The target is the bacterial elongation factor SelB fourth winged-helix domain-containing protein.

Target sequence: MDTSPAPPTPLKPRQEAFYQRVRAVYREAGMTPPSVREASRIVGAPPDAIRAMLQVGIERGEIADAGEGVYFAVETLHALAEQLRSLPPPIKVAQVRDLTGSSRRYAAAALRWLREQGKLPSSMHDN

Starting minibinder sequence: MKKIKLYKTKEELKEAFKKFFTEEEADVFADYFLESYEARNSSKTPEEFEEIRDKMYEEALKNKNFSKEVIERGWAAKVLLMWDILEQN

Computed backbone of the complex, before any changes:
């Protein structure tokens, strides 16, 4: 997203309120984020509306697209990165799973995103 | 579902998308918008429309002329534009 400095189309007040509801769901879920379908049920809105808000969040840097349908609140991942700084590298998926109480899937997705963003030491092992 | 009249031509929709996308991308997203509009107006229930949109979304992701990121941005823009139009009516 290195294009135009124009922000994503400014959201109208009701759209902004809706975005903040979707973002709050992801923030509160922490390391066990909902799928689009689960978020749709929680918020009571169609999956397309959830996807649009997630894209708004990604463009704003507030939602992390961790791949394979996994989305985190960015602040969740930043807090995780802080916790991981006290651990000796290499950081393994199992350590993140145990530290967070989350699943291997979410732990792996979070680690992958953090590595891609340069938030972990660059010489980490990749198993 | 409540039918909504669209007072915009494809060219007007394309101009809206061109603010954020290339000419080629905007042309495609204007078509996706019109397909979604027609599907909405022809659907009997919100559930029927949702199923059609899911299929359209999956087909859009198969478009190899654009990256997944571009498709996601364009799809989101299409949804927001439709939302704006529905709120005006």
């Amino acid at each position: 997203m290195d294009t135009s400095p124009a922000p994503p189309t400014p959201l109208k007040p009701r759209q902004e309120a809706f975005y903040q509801r979707v973002r709050a769901v992801y923030r509160e879920a922490g390391m066990t984020p909902p799928s689009v379908r689960e978020a749709s049920r929680i918020v009571g809105a169609p999956p397309d509306a959830i996807r649009a808000m997630l894209q708004v969040g990604i463009e704003r840097g507030e939602i992390a697209d961790a791949g394979e349908g996994v989305y985190f609140a960015v602040e969740t991942l930043h807090a995780l990165a802080e916790q991981l700084r006290s651990l000796p590298p290499p950081i393994k998926v199992a350590q993140v799973r145990d530290l967070t109480g989350s699943s291997r899937r979410y732990a792996a997705a979070a680690l992958r995103w953090l590595r891609e963003q340069g938030k972990l030491p660059s010489s980490m092992h990749d198993n | 579902m409540k039918k909504i009249k669209l007072y915009k031509t494809k060219e007007e929709l394309k101009e809206a998308f061109k603010k954020f996308f290339t000419e080629e991308e905007a042309d495609v997203f204007a078509d996706y918008f019109l397909e979604s509009y027609e599907a909405r107006n022809s659907s009997k229930t919100p559930e029927e429309f949702e199923e059609i949109r899911d299929k359209m979304y999956e087909e859009a992701l198969k478009n190899k002329n654009f990256s997944k990121e571009v498709i996601e941005r364009g799809w989101a823009a299409k949804v927001l534009l439709m939302w704006d139009i529905l709120e005006q009516n």

All structures described here are computed, as is every judgement of whether a mutation strengthens, weakens or preserves binding; nothing is measured.

The first candidate changes binder arginine 73, in helix 4, to serine. The arginine lies against target Gln55 and forms a salt bridge with target Glu59. Predicted binding is weaker, and the starting sequence remains the working design. The variant cannot be placed reliably on the target, but serine is uncharged and much shorter, so loss of the ion pair is a plausible cause.

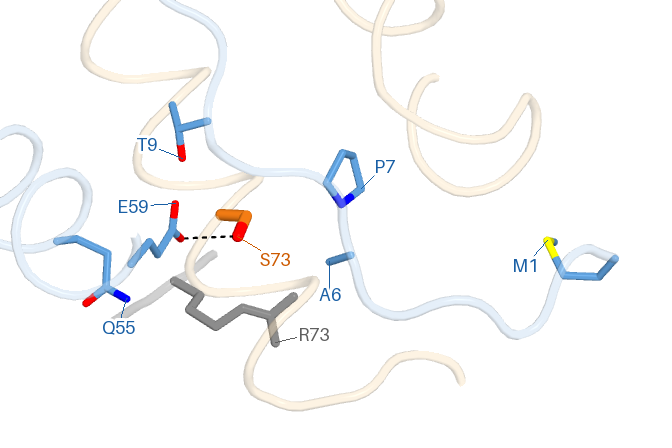
Binder arginine 73 to serine, with target Gln55 and Glu59; in the close-ups, the old side chain is gray, the new one orange and target residues blue. Only one of the repeated predictions is pictured each time, with dashes for its possible hydrogen bonds; only those that persist from model to model count as bonds in the text.

Two mutations in helix 4 come next, glutamate 72 to tyrosine and alanine 76 to serine. Glu72 only grazes target Gln55, whereas Ala76 sits against target Ala52 and Gln55. The pair ranks far worse and yields no dependable binding geometry. A hydroxyl may be poorly accommodated in the close contact at position 76, although its effect cannot be separated from that of the tyrosine.

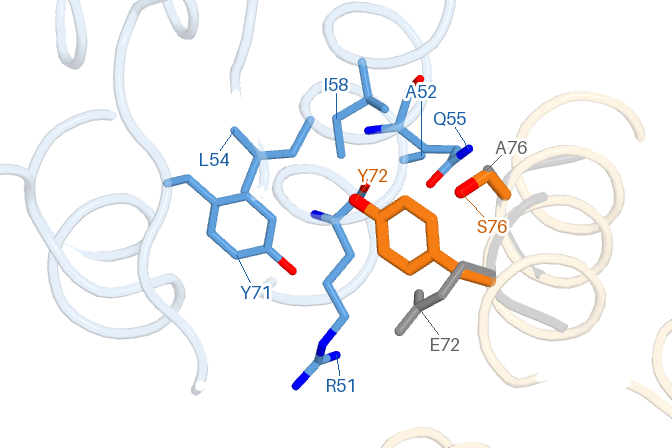
Glutamate 72 to tyrosine and alanine 76 to serine, superposed on the earlier design's pose, with target Ala52, Gln55 and Tyr71.

In helix 3, binder glutamate 50, which rests on target Pro47, is mutated to arginine. This change is predicted to destabilize the complex severely. No trustworthy pose emerges, so it is only an inference that a long, positively charged side chain suits the surface around this proline poorly.

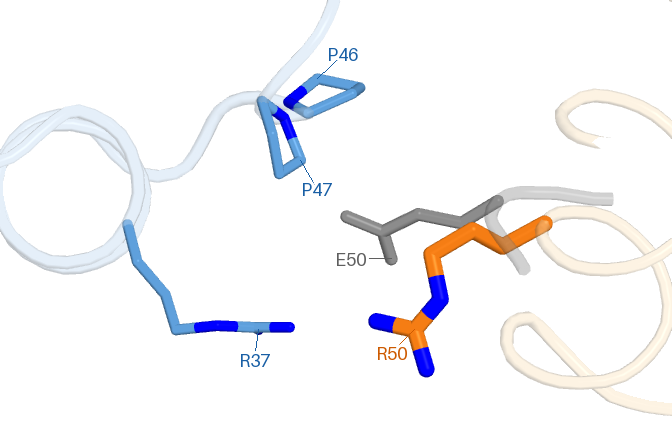
Glutamate 50 to arginine, shown with target Arg37, Pro46 and Pro47.

Another candidate changes glutamate 50 to valine, replacing the acid beside target Pro47 with a small, branched hydrocarbon. It ranks worse than the working design. Its position on the target is uncertain, leaving no contacts to explain the result, but removing the negative charge is evidently not sufficient for a gain.

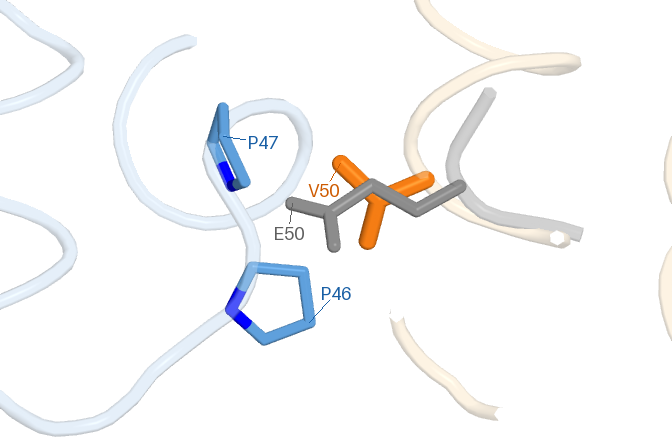
Glutamate 50 to valine beside target Pro46 and Pro47.

Mutating glutamate 50 to asparagine exchanges the same neighbor of target Pro47 for a shorter, neutral amide. Predicted binding is stronger, and this candidate becomes the working design. Asn50 keeps the contact with the proline. A compact polar group may fit there without the cost of partly desolvating a charge, though the unchanged contact does not establish why asparagine is preferred to valine.

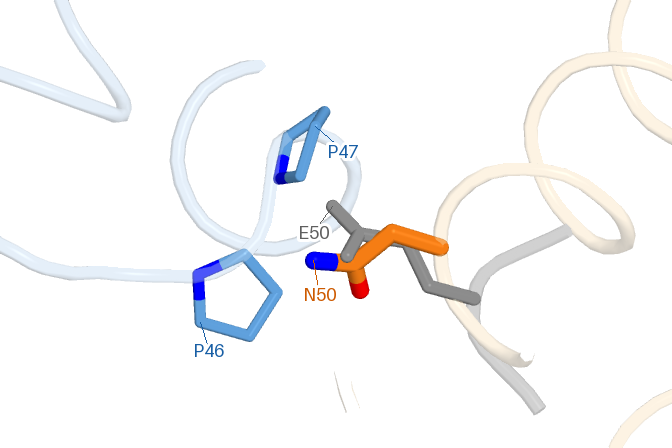
Glutamate 50 to asparagine beside target Pro46 and Pro47.

On this background, binder glutamate 72 is changed to lysine. The glutamate makes only glancing contact with target Gln55 and Tyr71. The candidate ranks far better, and Lys72 is carried forward with Asn50. The lysine forms a salt bridge with Asp65, on a strand of the target. Reversing the charge probably helps because a position near a target carboxylate now offers it a complementary partner on a long, flexible side chain.

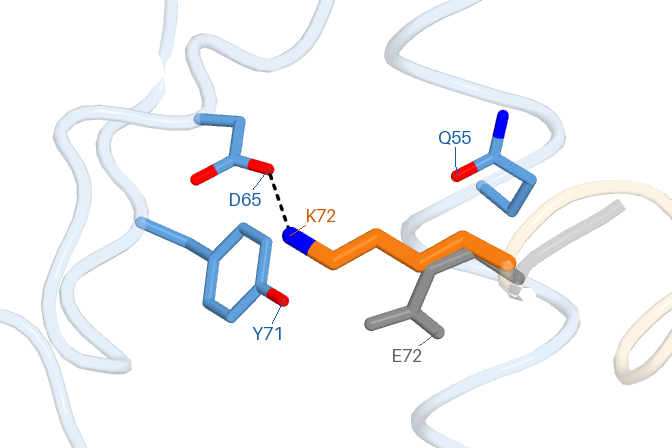
Glutamate 72 to lysine, with target Gln55, Asp65 and Tyr71.

The next mutation is arginine 53 to aspartate, in binder helix 3, where the arginine both packs against target Asp48 and pairs with its charge. Predicted binding becomes far weaker. Asp53 puts a negative charge close to that of Asp48, and two other interactions disappear: the salt bridge from binder Asp54 to target Arg37, and the packing of binder Trp75 against Asp48. Repulsion in place of attraction seems to unsettle the surrounding patch.

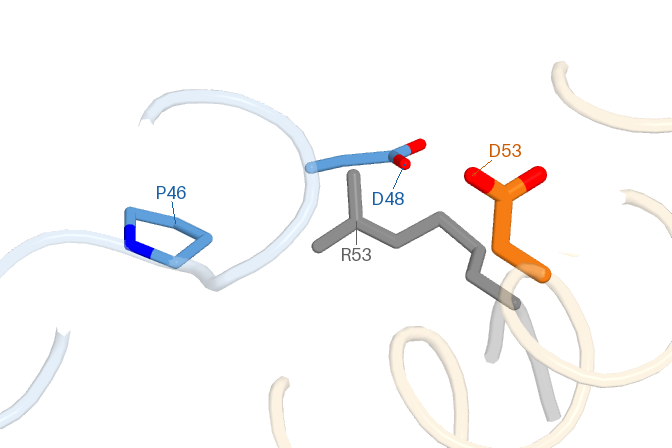
Arginine 53 to aspartate, with target Pro46 and Asp48.

Tyrosine 57 to phenylalanine is then combined with alanine 76 to leucine. In the working design, Tyr57 of helix 3 leans on target Arg51, and Ala76 meets target Ala52 and Gln55. Together the mutations rank far worse, and no reliable arrangement of the complex is obtained. Leucine may be too large for the space between the binder and target helices, but the missing tyrosine hydroxyl could also contribute.

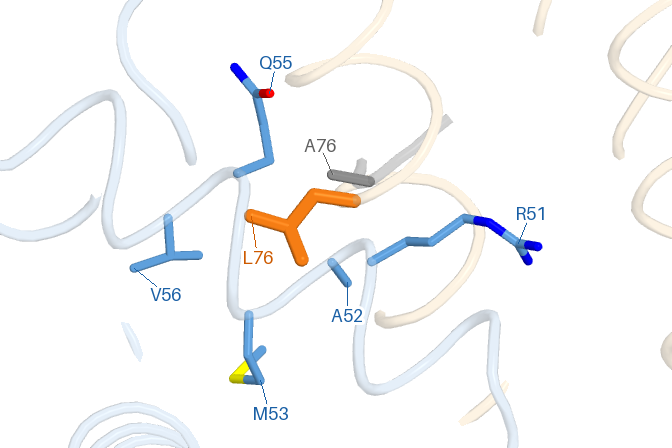
Alanine 76 to leucine, overlaid on the earlier design's pose, with target Arg51, Ala52 and Gln55.

A further candidate changes glutamate 69 to tyrosine and arginine 73 to tyrosine, both in helix 4. Glu69 has no persistent partner on the target, while Arg73 now touches target Pro5 and Gln55. The combination is predicted to destabilize the complex greatly. Its binding mode is unresolved; the result agrees with the earlier cost of replacing Arg73, without showing which tyrosine is responsible.

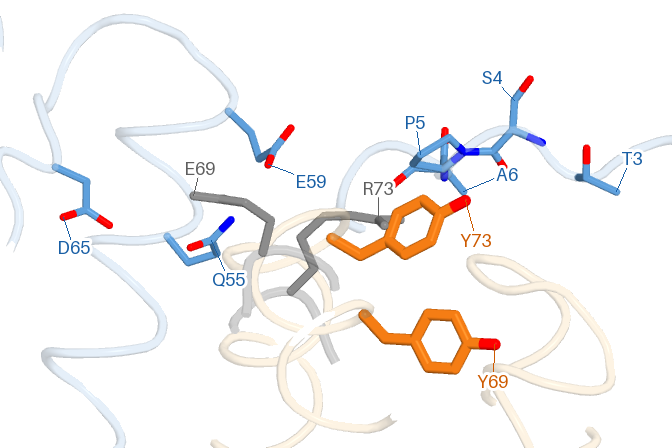
Glutamate 69 and arginine 73 each to tyrosine, placed on the earlier design's pose, with target Pro5, Gln55, Glu59 and Asp65.

Glutamate 69 to alanine, made alone, trims a binder side chain that has no lasting contact with the target. This candidate ranks far worse and cannot be positioned with confidence. Interface contacts do not account for the loss. The glutamate might support the binder's own structure or charge balance, which could also bear on the preceding double mutation.

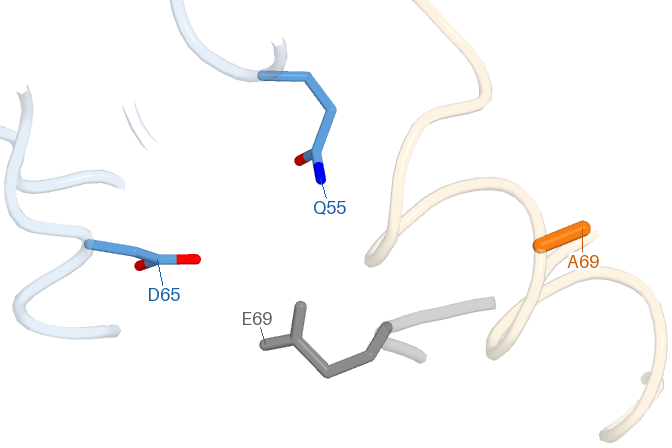
Glutamate 69 to alanine, superposed on the earlier design's pose, with target Gln55 and Asp65.

Phenylalanine 20 to arginine is next paired with arginine 53 to glutamine. Phe20, in binder helix 1, brushes Pro5, Ala6, Pro7 and Thr9 near the target's N terminus, and Arg53 holds its salt bridge to target Asp48. The pair is predicted to stabilize the complex, and both mutations enter the working design. Arg20 only skims Thr9, Gln53 scarcely reaches Asp48, and a salt bridge from binder Lys78 to Asp48 is also lost. These sparser contacts do not explain the gain, and neither mutation can be credited alone.

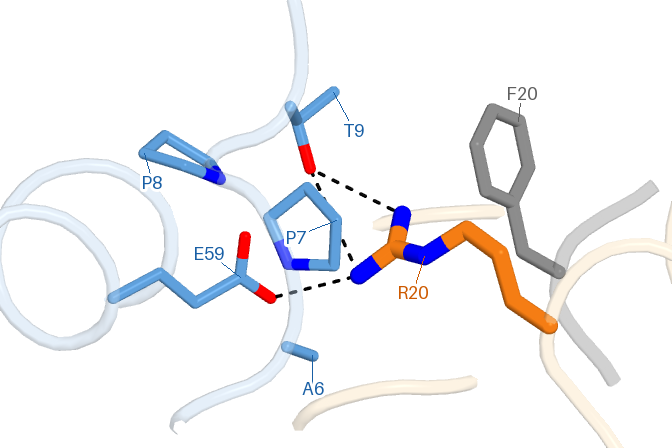
Phenylalanine 20 to arginine, with target Ala6, Pro7, Pro8, Thr9 and Glu59.

The following candidate carries tyrosine 57 to arginine and alanine 76 to isoleucine, altering the binder residues that meet target Arg51 and target Ala52 and Gln55, respectively. Predicted binding is much weaker. Arg57 still lies against Arg51, now bringing two positive charges together, while Ile76 keeps the alanine's partners. Binder Arg20 gains a hydrogen bond to the backbone of target Pro8 and binder Asp84 gains packing against target Lys12, but binder Asn50 parts from target Pro46. Repulsion at position 57, crowding at position 76, or both may outweigh the added contacts.

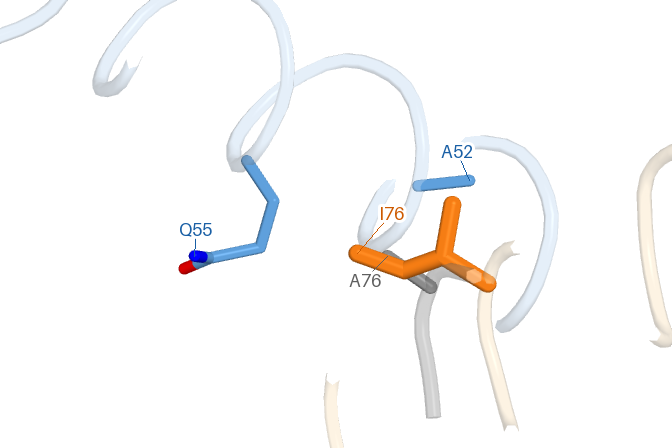
Alanine 76 to isoleucine, with target Ala52 and Gln55.

Aspartate 54 to proline, in helix 3, is tested together with leucine 80 to isoleucine, in helix 4. Asp54 forms a salt bridge with target Arg51 while lying near the like charge of target Asp48, and Leu80 contacts target Leu11. The candidate ranks far worse. Pro54 makes no stable contact, binder Tyr57 leaves Arg51, and binder Trp75 loses its hydrogen bond to Asp48. Meanwhile, Ile80 reaches target Thr9, Leu11 and Met53, and binder Trp83 adds a contact with target Arg14. Proline is the likelier cause, since it removes an ion pair and cannot donate a helical backbone hydrogen bond, but its effect is not isolated.

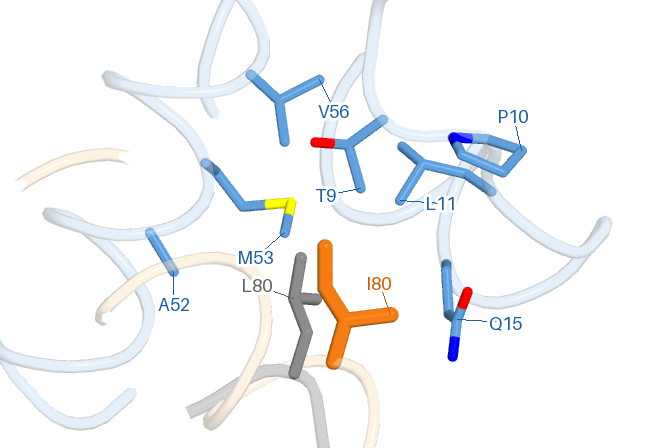
Leucine 80 to isoleucine, among target residues including Thr9, Leu11 and Met53.

Farther along helix 4, aspartate 84 is mutated to valine. The aspartate makes a salt bridge with target Lys12 and a hydrogen bond with target Gln15. The mutation weakens predicted binding. Val84 finds no steady partner, binder Leu80 shifts from target Leu11 to Ala52, and binder Asn50 loses target Pro46. A new salt bridge between binder Glu51 and target Arg37 apparently fails to make up for polar interactions that valine cannot form.

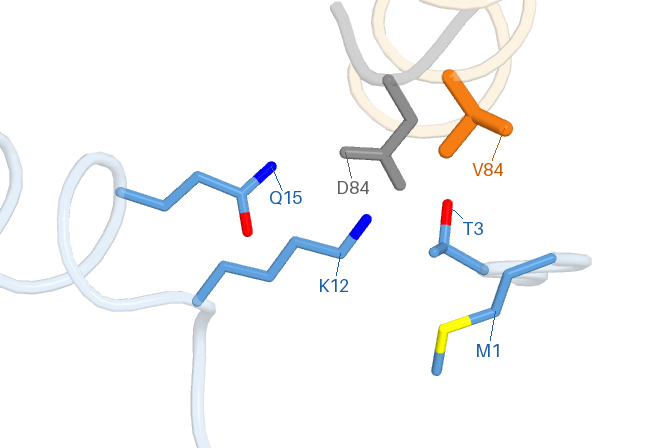
Aspartate 84 to valine, with target Lys12 and Gln15.

Lysine 8 to leucine, in a binder loop, is combined with leucine 86 to glutamate, in helix 4. Neither original residue engages the target consistently. The ranking is essentially unchanged, and the working design is kept as it was. The new side chains also stay out of the interface, which probably explains why the pair is tolerated.

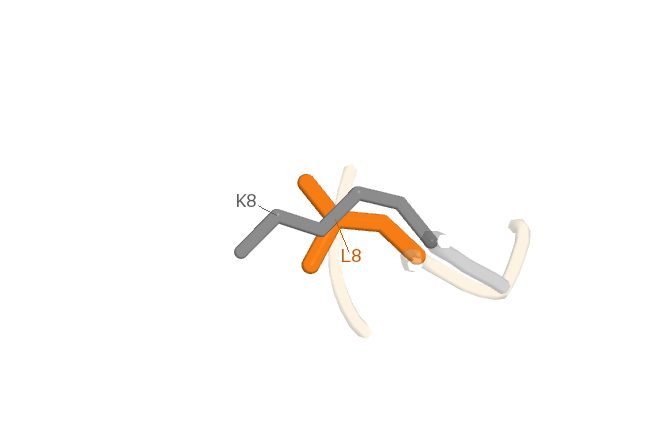
Lysine 8 to leucine, with no target residue near enough to be drawn.

Binder asparagine 50, which lies against target Pro46 and Pro47, is then changed to isoleucine. Predicted binding stays about the same, and Asn50 is retained. Ile50 contacts both prolines, suggesting that a nonpolar side chain can serve as well as the amide here. Valine ranked worse than glutamate in the starting sequence, however, so precise shape or sequence background may matter more than polarity.

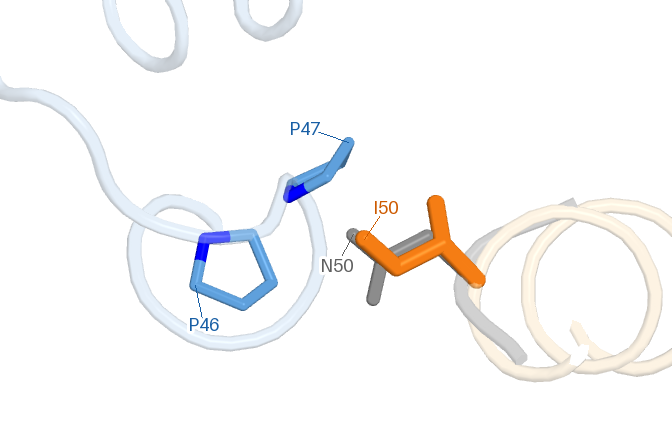
Asparagine 50 to isoleucine beside target Pro46 and Pro47.

Glutamine 53 to phenylalanine places an aromatic ring where the binder makes only marginal contact with target Asp48. The candidate ranks worse and is not retained. Phe53 packs against Asp48, and binder Lys78 regains its salt bridge to that residue. Covering a carboxylate with a hydrophobic ring may cost more in lost hydration than these contacts return.

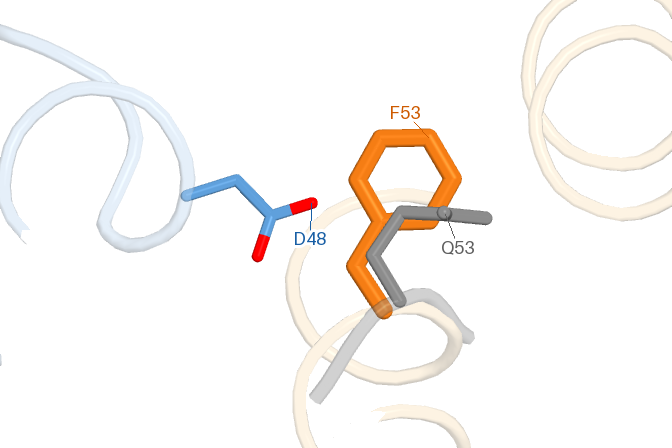
Glutamine 53 to phenylalanine, with target Asp48.

The best design overall carries phenylalanine 20 to arginine, glutamate 50 to asparagine, arginine 53 to glutamine and glutamate 72 to lysine. It ranks far better than the starting sequence, and its interface is predicted with confidence.

Final minibinder sequence: MKKIKLYKTKEELKEAFKKRFTEEEADVFADYFLESYEARNSSKTPEEFNEIQDKMYEEALKNKNFSKEVIKRGWAAKVLLMWDILEQN

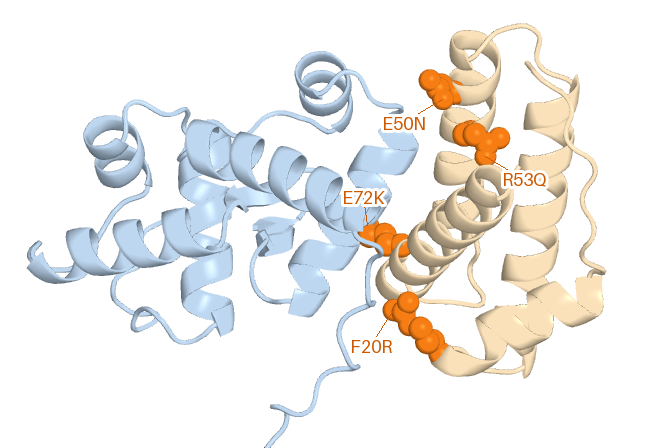
The whole final complex, with the target pale blue, the binder pale orange and side chains that differ from the start as orange spheres.

Against this target, the predictions favor a binder whose helix 4 supplies most of the packing. Binder Trp75 lies against target Asp48 and hydrogen bonds to it, Val79 meets target Asp48 and Ala52, Leu80 meets target Leu11, and Trp83 covers target Gln15 and Phe18, although none of these is tested alone. Ala76 fits against target Ala52 and Gln55 and is best left small and nonpolar: every candidate replacing it ranks far worse, albeit always with a second mutation.

Around this core, the predictions favor complementary charges. The clearest case is binder Lys72 opposite target Asp65, followed by binder Asp84 opposite target Lys12 and Gln15; the final model also pairs binder Glu87 with target Arg14. From helix 3, Asp54 and Tyr57 engage target Arg51, while asparagine or isoleucine at position 50 suits target Pro46 and Pro47. Position 53 accepts arginine, or glutamine when accompanied by Arg20.

The predictions disfavor aspartate or phenylalanine at binder position 53, beside target Asp48, as well as arginine or valine at position 50 and valine at position 84. With less certainty, they argue against a positive charge facing target Arg51 and a proline within helix 3. They also favor keeping binder Glu69 and Arg73, whose replacement weakens predicted binding even though neither is among the main contacts of the final interface.